# Strand pairing and loop contacts on a scallop metallo-beta-lactamase domain protein

A surface made of beta strands and loops poses a mixed chemical problem. Backbone groups need hydrogen-bond partners, nonpolar side chains need cover, and nearby charges must be paired or left in water. The surface here belongs to metallo-beta-lactamase domain-containing protein 1-like isoform X2 from Pecten maximus, and the sequence may represent just one domain. The binder is an 81-residue miniprotein. All structures and binding changes described here are computed, not measured.

Target sequence: MYEVIILKEGYSQTEGPGHQKACGTITLLKGPKNIIVDTGNPWDKDLILKGLEDNGILPFEVRFIVGTSALSDKVGNLNLFTGAIQIIAGKIFHHENYYLHAFHQGIPYEIDDDVEVVPTAGHTGSDVSVIVRNTKLGTVAVTGKYVSYVN

Starting binder sequence: MKDYKKKAKEKFKDSPEEDQKIAESAGELFNILLKAVGEDDLEALGDPFSSGKTLIFKISKPMSDEELQELLKELVKEEKQ

Predicted starting complex, target first:
């Protein structure tokens, strides 16, 4: 039902004292409700749009955006998906409308029968993971890295 | 046996110390997943050593919601240590 597609593989690389190169992983969950997990950096815009096009998806057909955290390399392209429901930093919102959900109590948010957003509070206290069931690969977890250099 | 901490040490032996520590931590975390799920039932999708980034993995055996939540709690617990 859902297909898990890695649009960009993230990395972090030390370039010298106090200097690193980095980018976040960008994941597409193609299915009944198209979902992007983490939107990378601002300069990843064309890569995201190309990845959606290659999968037959227009940006307005993306129904949900999930940020595994609110780090700068994971929230760079929220503006491409203003029609989607956003789940970021323990908040669920659409445009200026915010909806309370008890992530802080460990309660998952169900996107549908096969996809849920699970609180996995690491260093930030509001990190989430996405669980996708019944894929051709079985159950797939998309989990943000828990080790942080900043903060 | 698979030892992702050892694989990280070998792959990143010529990298800056900061990058080595990150890769080894990622490998150690993945070893915990392998022990909890089983070597034949868990596989990384993408690079398990992507330091500071998303870990994506598949589980090819049935797992209940409770089992998955317990697995994810163990990941958070180990990373804080």
């Amino acid at each position: 039902m859902y297909e898990v597609i890695i649009l960009k593989e993230g990395y972090s690389q030390t370039e010298g004292p106090g200097h690193q190169k980095a980018c976040g992983t960008i994941t597409l969950l193609k299915g009944p409700k198209n979902i992007i997990v983490d939107t990378g950096n601002p300069w990843d815009k064309d890569l995201i749009l190309k990845g959606l096009e290659d999968n037959g998806i227009l940006p307005f057909e993306v129904r949900f955006i999930v940020g595994t955290s609110a780090l700068s390399d994971k929230v760079g392209n929220l503006n491409l998906f203003t029609g989607a429901i956003q789940i970021i930093a323990g908040k669920i919102f659409h445009h200026e409308n915010y909806y309370l959900h008890a992530f802080h109590q460990g309660i998952p948010y169900e996107i549908d029968d096969d996809v849920e957003v699970v609180p996995t509070a690491g260093h930030t206290g509001s990190d989430v993971s996405v669980i996708v069931r019944n894929t051709k690969l079985g159950t797939v977890a998309v989990t943000g890295k828990y080790v942080s250099y900043v903060n | 046996m698979k030892d992702y901490k050892k694989k990280a040490k070998e792959k990143f032996k010529d990298s800056p110390e900061e990058d080595q520590k990150i890769a080894e931590s990622a490998g150690e975390l993945f070893n915990i997943l392998l022990k909890a799920v089983g070597e034949d039932d868990l596989e990384a999708l993408g690079d398990p050593f992507s330091s500071g980034k998303t870990l994506i993995f598949k589980i090819s055996k049935p797992m209940s919601d409770e089992e998955l939540q317990e697995l994810l709690k163990e990941l958070v617990k180990e990373e804080k240590q």

In the starting model, binder Leu55, Phe57 and Ile59 pair through their backbones with target Thr143, Ala141 and Thr139. The loop leading into this binder strand runs along target Glu9 to Ser12, and two binder helices add further contacts. Substitutions always refer to the binder. Each variant is compared with the baseline, the best design up to that point.

## 1. L45V + T54V

Predicted binding is greatly reduced. In the baseline, binder Leu45 rests against target Leu137 and Val140, and binder Thr54 against target Thr25. Valine shortens the first side chain and removes the hydroxyl from the second, which could cost nonpolar cover and a polar fit, respectively. The variant has no reliable placement on the target, so its contacts cannot settle the matter.

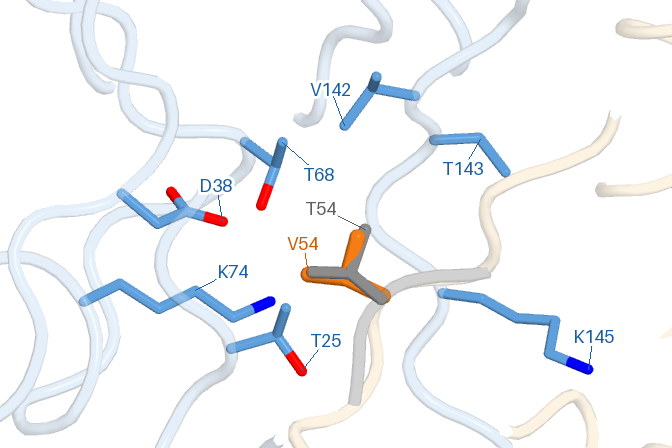
T54V near target Thr25, Asp38 and Thr143, with the old side chain in gray, the new one in orange and target residues in blue. Only one of the repeated predictions is pictured each time, with dashes for its possible hydrogen bonds; the text goes by what most predictions agree on, which may be fewer bonds.

## 2. D65E + E79D

This variant comes out far behind in the prediction. Binder Asp65 forms a salt bridge with target Arg133 while sitting close to target Glu116, and binder Glu79 only grazes target Lys145 to Val147. Both substitutions keep the charge but change its reach. The new binding mode is uncertain, though a longer acid at 65 might balance attraction and repulsion less well.

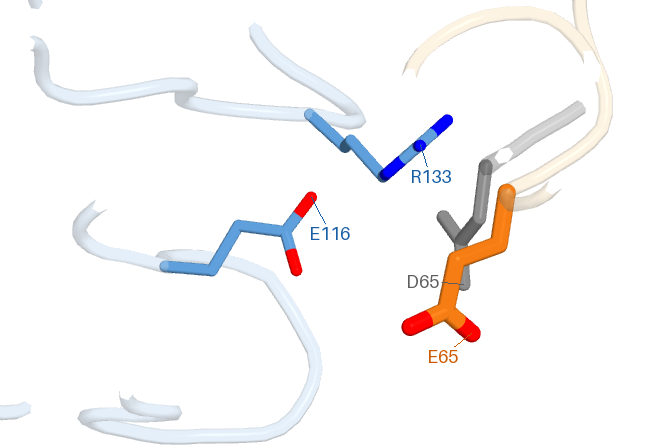
D65E beside target Glu116 and Arg133.

## 3. D47E + G52S

The pair is predicted to destabilize the complex severely. In the binder loop, Asp47 lies against target Glu9 and hydrogen-bonds to it through its own backbone, while Gly52 brushes target Lys145 and Val147. No dependable complex emerges. Glutamate may bring like charges closer, or serine may restrict a bend that glycine allows.

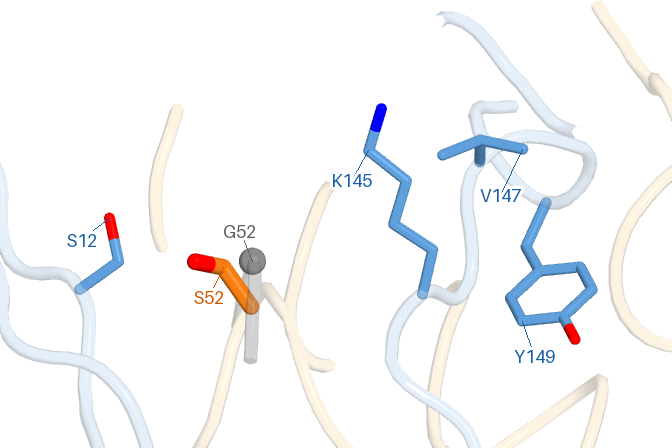
G52S with target Ser12, Lys145, Val147 and Tyr149.

## 4. D19N + E79S

These substitutions are computed to be unfavorable. Binder Asp19, in a helix, contacts target Gln13 and hydrogen-bonds to both the backbone and side chain of target Thr14. Asparagine exchanges a charged acceptor for a neutral amide, plausibly weakening those bonds. Serine also removes the charge at binder position 79, and with the docking unresolved, neither change can be singled out.

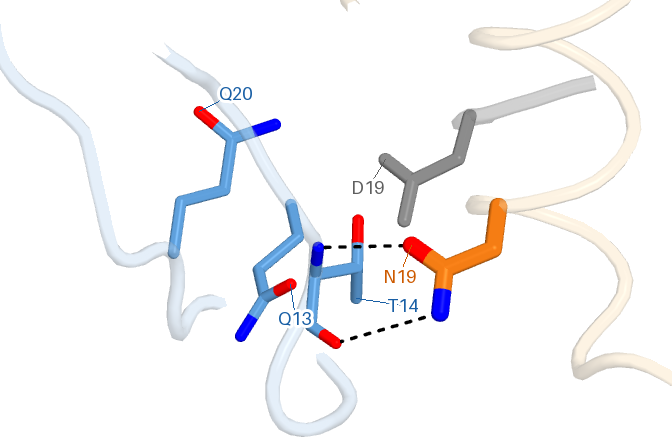
D19N near target Gln13, Thr14 and Gln20.

## 5. S51H + E79A

Predicted binding is reduced. Binder Ser51 sits against target Ser12 and hydrogen-bonds to its backbone. A histidine ring may be too bulky for such a close approach, although the variant's position is too uncertain to show a clash. Alanine simultaneously trims away the acid at binder position 79.

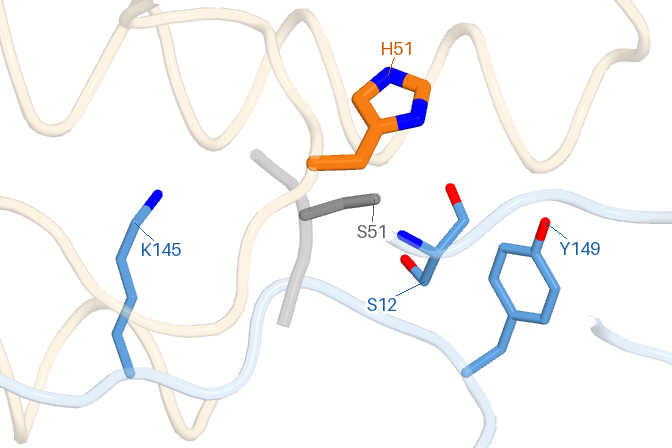
S51H with target Ser12, Lys145 and Tyr149.

## 6. L75Q + E79D

The combination is predicted to be strongly deleterious. Binder Leu75 has no persistent target contact and Glu79 only marginal ones, so the baseline contacts do not explain the loss, and the variant offers no trustworthy ones. A polar glutamine might disturb how this helix packs within the binder.

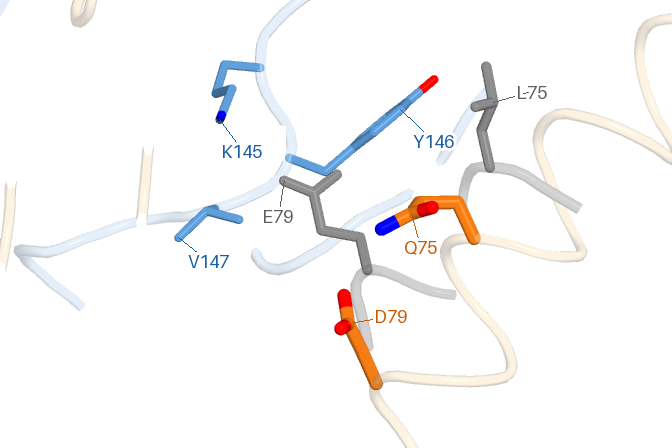
L75Q + E79D overlaid on the baseline pose, near target Lys145, Tyr146 and Val147.

## 7. D47L + K53Q

The variant falls behind in the prediction. Binder Lys53 lies along target Gly10 and Tyr11, forms a salt bridge with target Asp73, and shares a backbone hydrogen bond with target Lys145. Glutamine gives up the charge, while leucine puts a nonpolar group where binder Asp47 meets target Glu9. With no well-defined complex to inspect, the cause remains open.

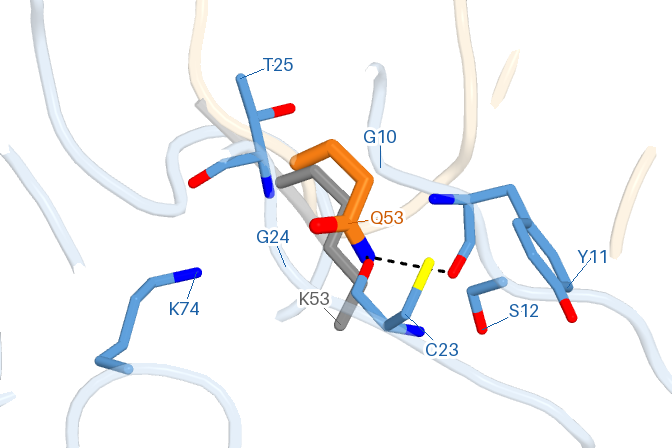
K53Q among target Gly10, Tyr11, Cys23 and Lys74.

## 8. I22M + E79L

The pair is computed to be highly unfavorable. Binder Ile22 makes only glancing contact with target Tyr149, and binder Glu79 is similarly peripheral. Methionine adds flexibility and leucine replaces a charge with hydrocarbon. The variant cannot be placed with assurance, and such sparse starting contacts do not account for the drop.

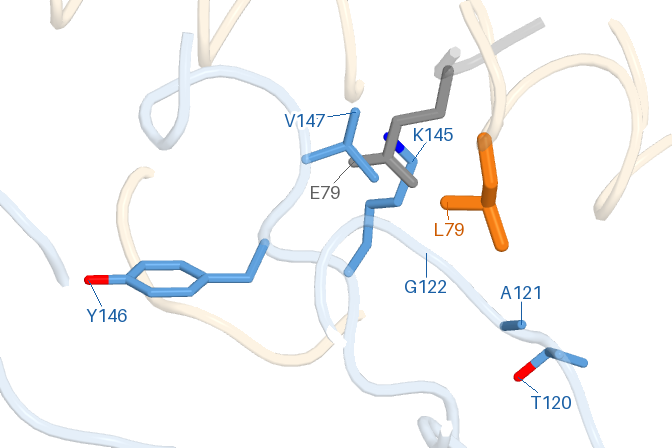
E79L near target Thr120, Lys145, Tyr146 and Val147.

## 9. I56F + E79D

Predicted binding is sharply reduced. Binder Ile56, on the paired strand, nestles among target Ile6, Thr27 and Val142. A rigid phenyl ring could overfill that space and pry the strands apart. This is only an inference, since no settled arrangement results and E79D also appears in two earlier variants with large losses.

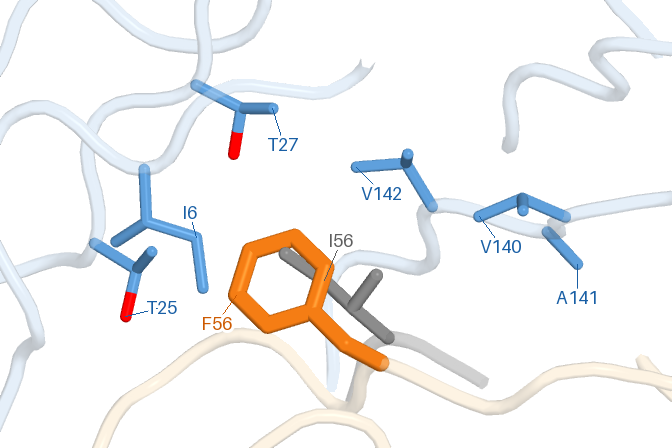
I56F among target Ile6, Thr27 and Val142.

## 10. K53Y + I59H

The change is predicted to destabilize the complex. Tyrosine puts a large neutral ring where binder Lys53 reaches target Asp73. Binder Ile59 bonds to target Thr139 through backbone atoms, which histidine retains, but histidine is less inclined to form a strand. The modelled placement is too doubtful to distinguish these effects.

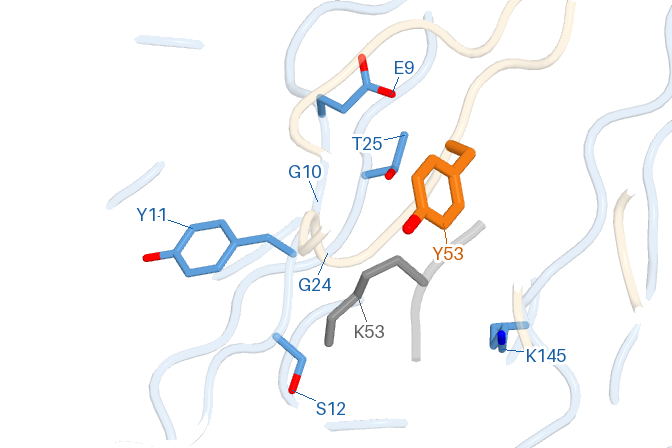
K53Y superimposed on the baseline pose, near target Gly10, Tyr11 and Lys145.

## 11. P16N + G52W

This pair trails far behind in the prediction. Binder Pro16 leans on target Thr14, and asparagine removes its rigid ring. Tryptophan puts the largest side chain where binder Gly52 passes target Lys145 and Val147. As with G52S, no credible complex forms in the model, consistent with a preference for glycine, though neither substitution at 52 is tested alone.

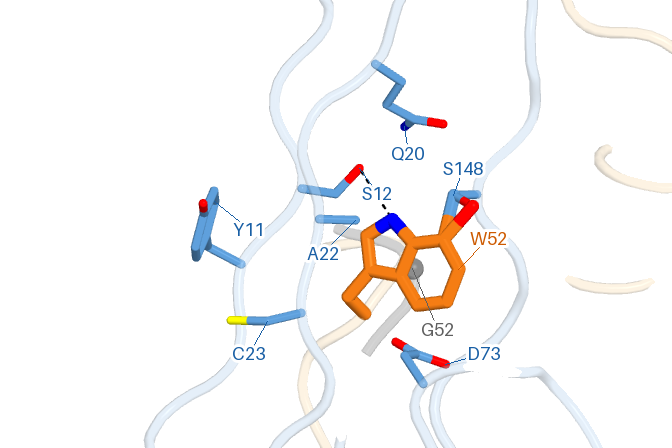
G52W near target Tyr11, Ser12, Cys23 and Asp73.

## 12. S50H + L68Q

These substitutions are predicted to be very deleterious. Binder Ser50 hydrogen-bonds to the backbone of target Gly10, and binder Leu68 lightly touches target Ile131, Arg133 and Thr139. Histidine may not reproduce the short hydroxyl bond, and glutamine makes a nonpolar helix position polar. Where the variant would sit is unclear.

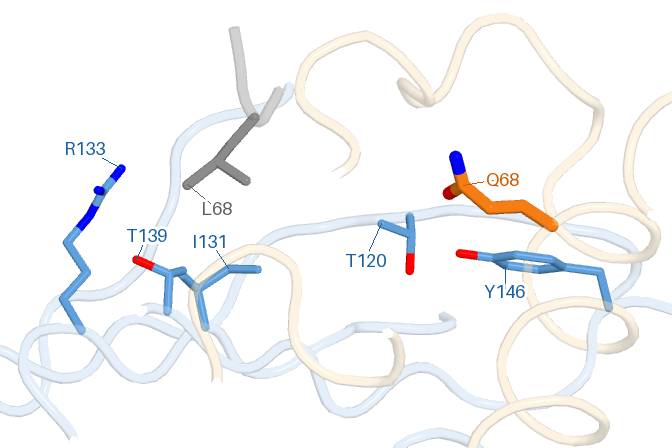
L68Q mapped onto the baseline pose, near target Ile131, Arg133 and Thr139.

## 13. I22R + L75V

Predicted binding is improved. Where binder Ile22 only skimmed target Tyr149, Arg22 hydrogen-bonds to target Ser12, suggesting that a long donor suits this polar edge. Binder Val75 stays nonpolar and comes into light contact with target Thr143 and Gly144, whereas leucine had no lasting partner. Either could contribute, and both enter the baseline.

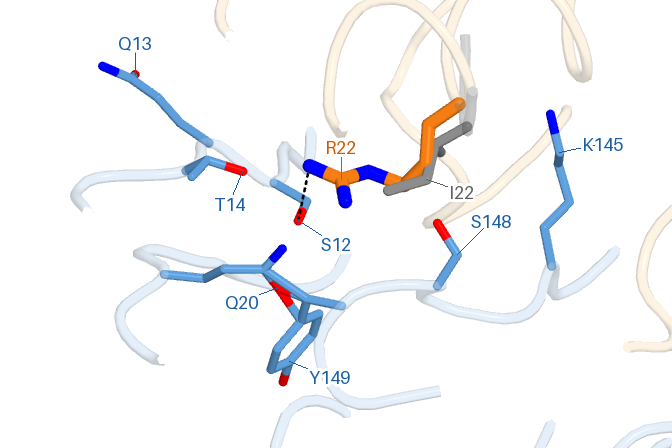
I22R near target Ser12, Gln13 and Tyr149.

## 14. L68Q + L72N

The pair is predicted to destabilize the complex markedly. Binder Leu72 covers target Val118, Thr120 and Ile131, with binder Leu68 one helical turn away. Two amides would probably serve this largely nonpolar patch poorly, and asparagine also disfavors helices. The variant lacks a convincing docked structure, and the baseline keeps both leucines.

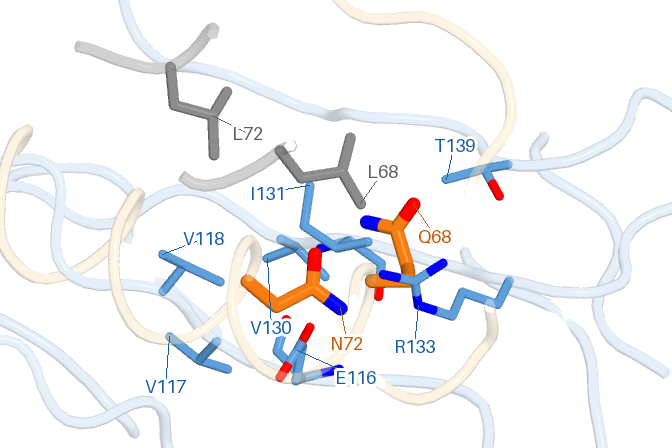
L68Q + L72N overlaid on the baseline pose, near target Val118, Ile131 and Arg133.

## 15. K53H + E79F

Predicted binding is essentially unchanged. Binder His53 trades lysine's salt bridge with target Asp73 for hydrogen bonds to target Asp73 and Ser12. It also contacts target Tyr146, and its backbone bonds to target Lys74 instead of Lys145.

In the current baseline, binder Glu79 rests on target Lys145 and Tyr146 and hydrogen-bonds to the Tyr146 backbone. Phe79 loses that bond and lies against target Lys145 and Val147, while binder Gln69 picks up target Val118. Gains and losses appear to cancel, and neither substitution is kept.

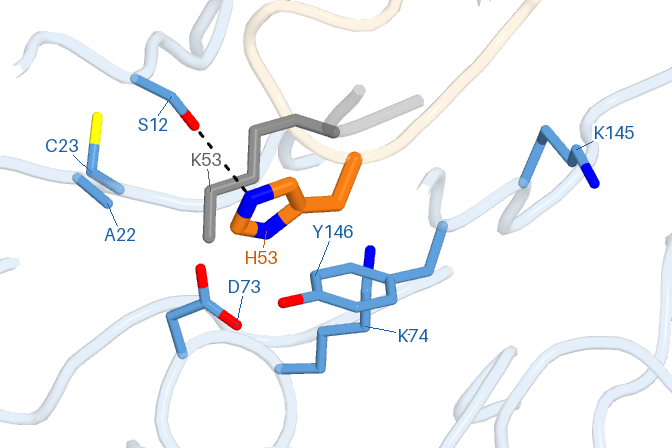
K53H with target Ser12, Asp73, Lys74 and Tyr146.

## 16. S51G + K58A

This variant comes out far ahead in the prediction. Binder Gly51 gives up serine's hydrogen bond to target Ser12 and now only brushes it. Binder Ala58 keeps lysine's contact with target Leu137 without the long charged chain. Elsewhere, binder Leu29, Leu55 and Val75 all gain contact with target Tyr146.

Smaller side chains and a more pliable loop may let the surfaces settle together, although the two effects cannot be separated. Both substitutions are carried forward.

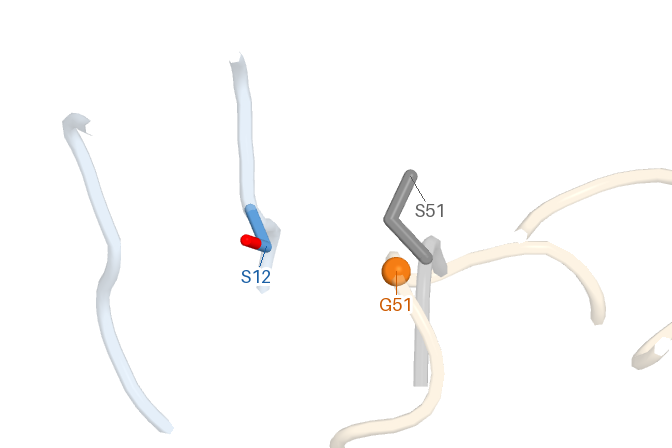
S51G beside target Ser12.

## 17. K53G + V76Q

The pair is predicted to be beneficial. Binder Gly53 abandons the salt bridge with target Asp73 and bonds through its backbone to target Lys74 and Lys145. The backbones of binder Gly51 and Gly52 gain hydrogen bonds to target Ser12 and Thr25, respectively, and binder Ser50 meets target Lys145. Three consecutive glycines seem to let the main chain approach closely.

Binder Gln76 retains valine's contact with target Thr120, reaches target Gly122 and hydrogen-bonds to the backbone of target Gly144. Together these gains apparently outweigh losing the salt bridge, the contacts of binder Leu29 and Leu55 with target Tyr146, and the backbone bond from binder Met63 to target Arg133. Both substitutions join the baseline.

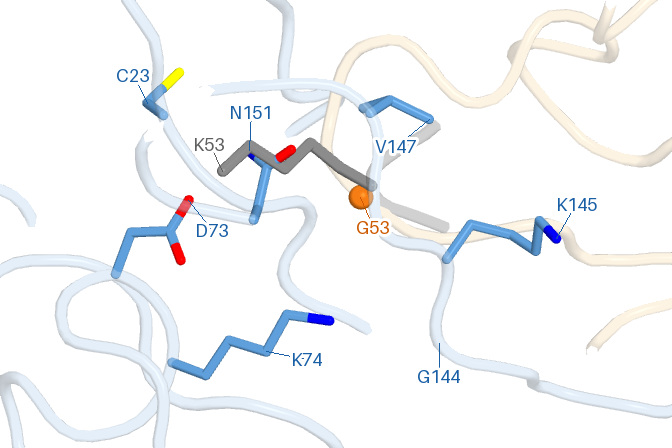
K53G near target Asp73, Lys74 and Lys145.

## 18. P16L + G51Y

The combination is computed to be strongly unfavorable. Binder Leu16 contacts target Thr14 as proline did. Binder Tyr51 keeps one of glycine's backbone bonds to target Ser12 and lays its ring against target Tyr146 and Tyr149. Binder Ala26 and Leu29 gain target Tyr146 and Lys145, respectively, and binder Ser50 shifts from target Lys145 to a bond with the Gly10 backbone. Binder Arg22 loses target Val147, and binder Leu45 loses target Val4.

The ring may displace the loop, consistent with the earlier histidine at 51, but losing proline's rigidity could also matter. The baseline stands.

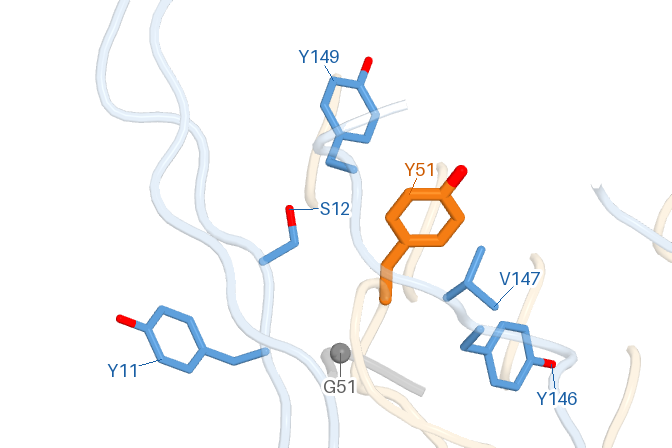
G51Y near target Ser12, Tyr146 and Tyr149.

## What the target wants from a binder

The best design is variant 17, carrying I22R + S51G + K53G + K58A + L75V + V76Q. Its predicted binding is greatly improved over the start, and its interface is modelled with confidence.

Final binder sequence: MKDYKKKAKEKFKDSPEEDQKRAESAGELFNILLKAVGEDDLEALGDPFSGGGTLIFAISKPMSDEELQELLKEVQKEEKQ

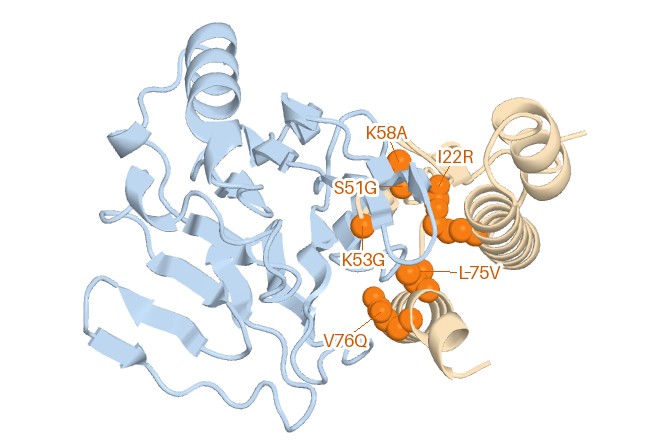
The final complex, with the target in pale blue, the binder in pale orange and side chains that differ from the start as orange spheres.

Every variant changes two positions, so individual preferences remain inferences. The predictions favor a binder strand paired with target Thr139, Ala141 and Thr143, with isoleucine at 56 against target Ile6, Thr27 and Val142, and a small alanine at 58. Binder Leu45 covers target Val4, Leu137 and Val140. Before the strand, they favor glycines at 51 to 53, whose backbones bond to target Ser12, Thr25, Lys74 and Lys145.

On the binder helices, the predictions favor leucines at 68 and 72 over the patch around target Ile131, valine at 75 against target Thr143, and glutamine at 76 reaching target Gly144. Short acids at 19 and 65 pair with target Thr14 and Arg133. Arginine is favored at 22, although it ends up against target Val147 without its earlier bond to Ser12.

The predictions argue against bulky rings at binder positions 51, 52 and 56, polar residues at 68, 72 and 75, and replacing Pro16. Here, a close backbone fit appears to matter more than filling the loop with larger side chains.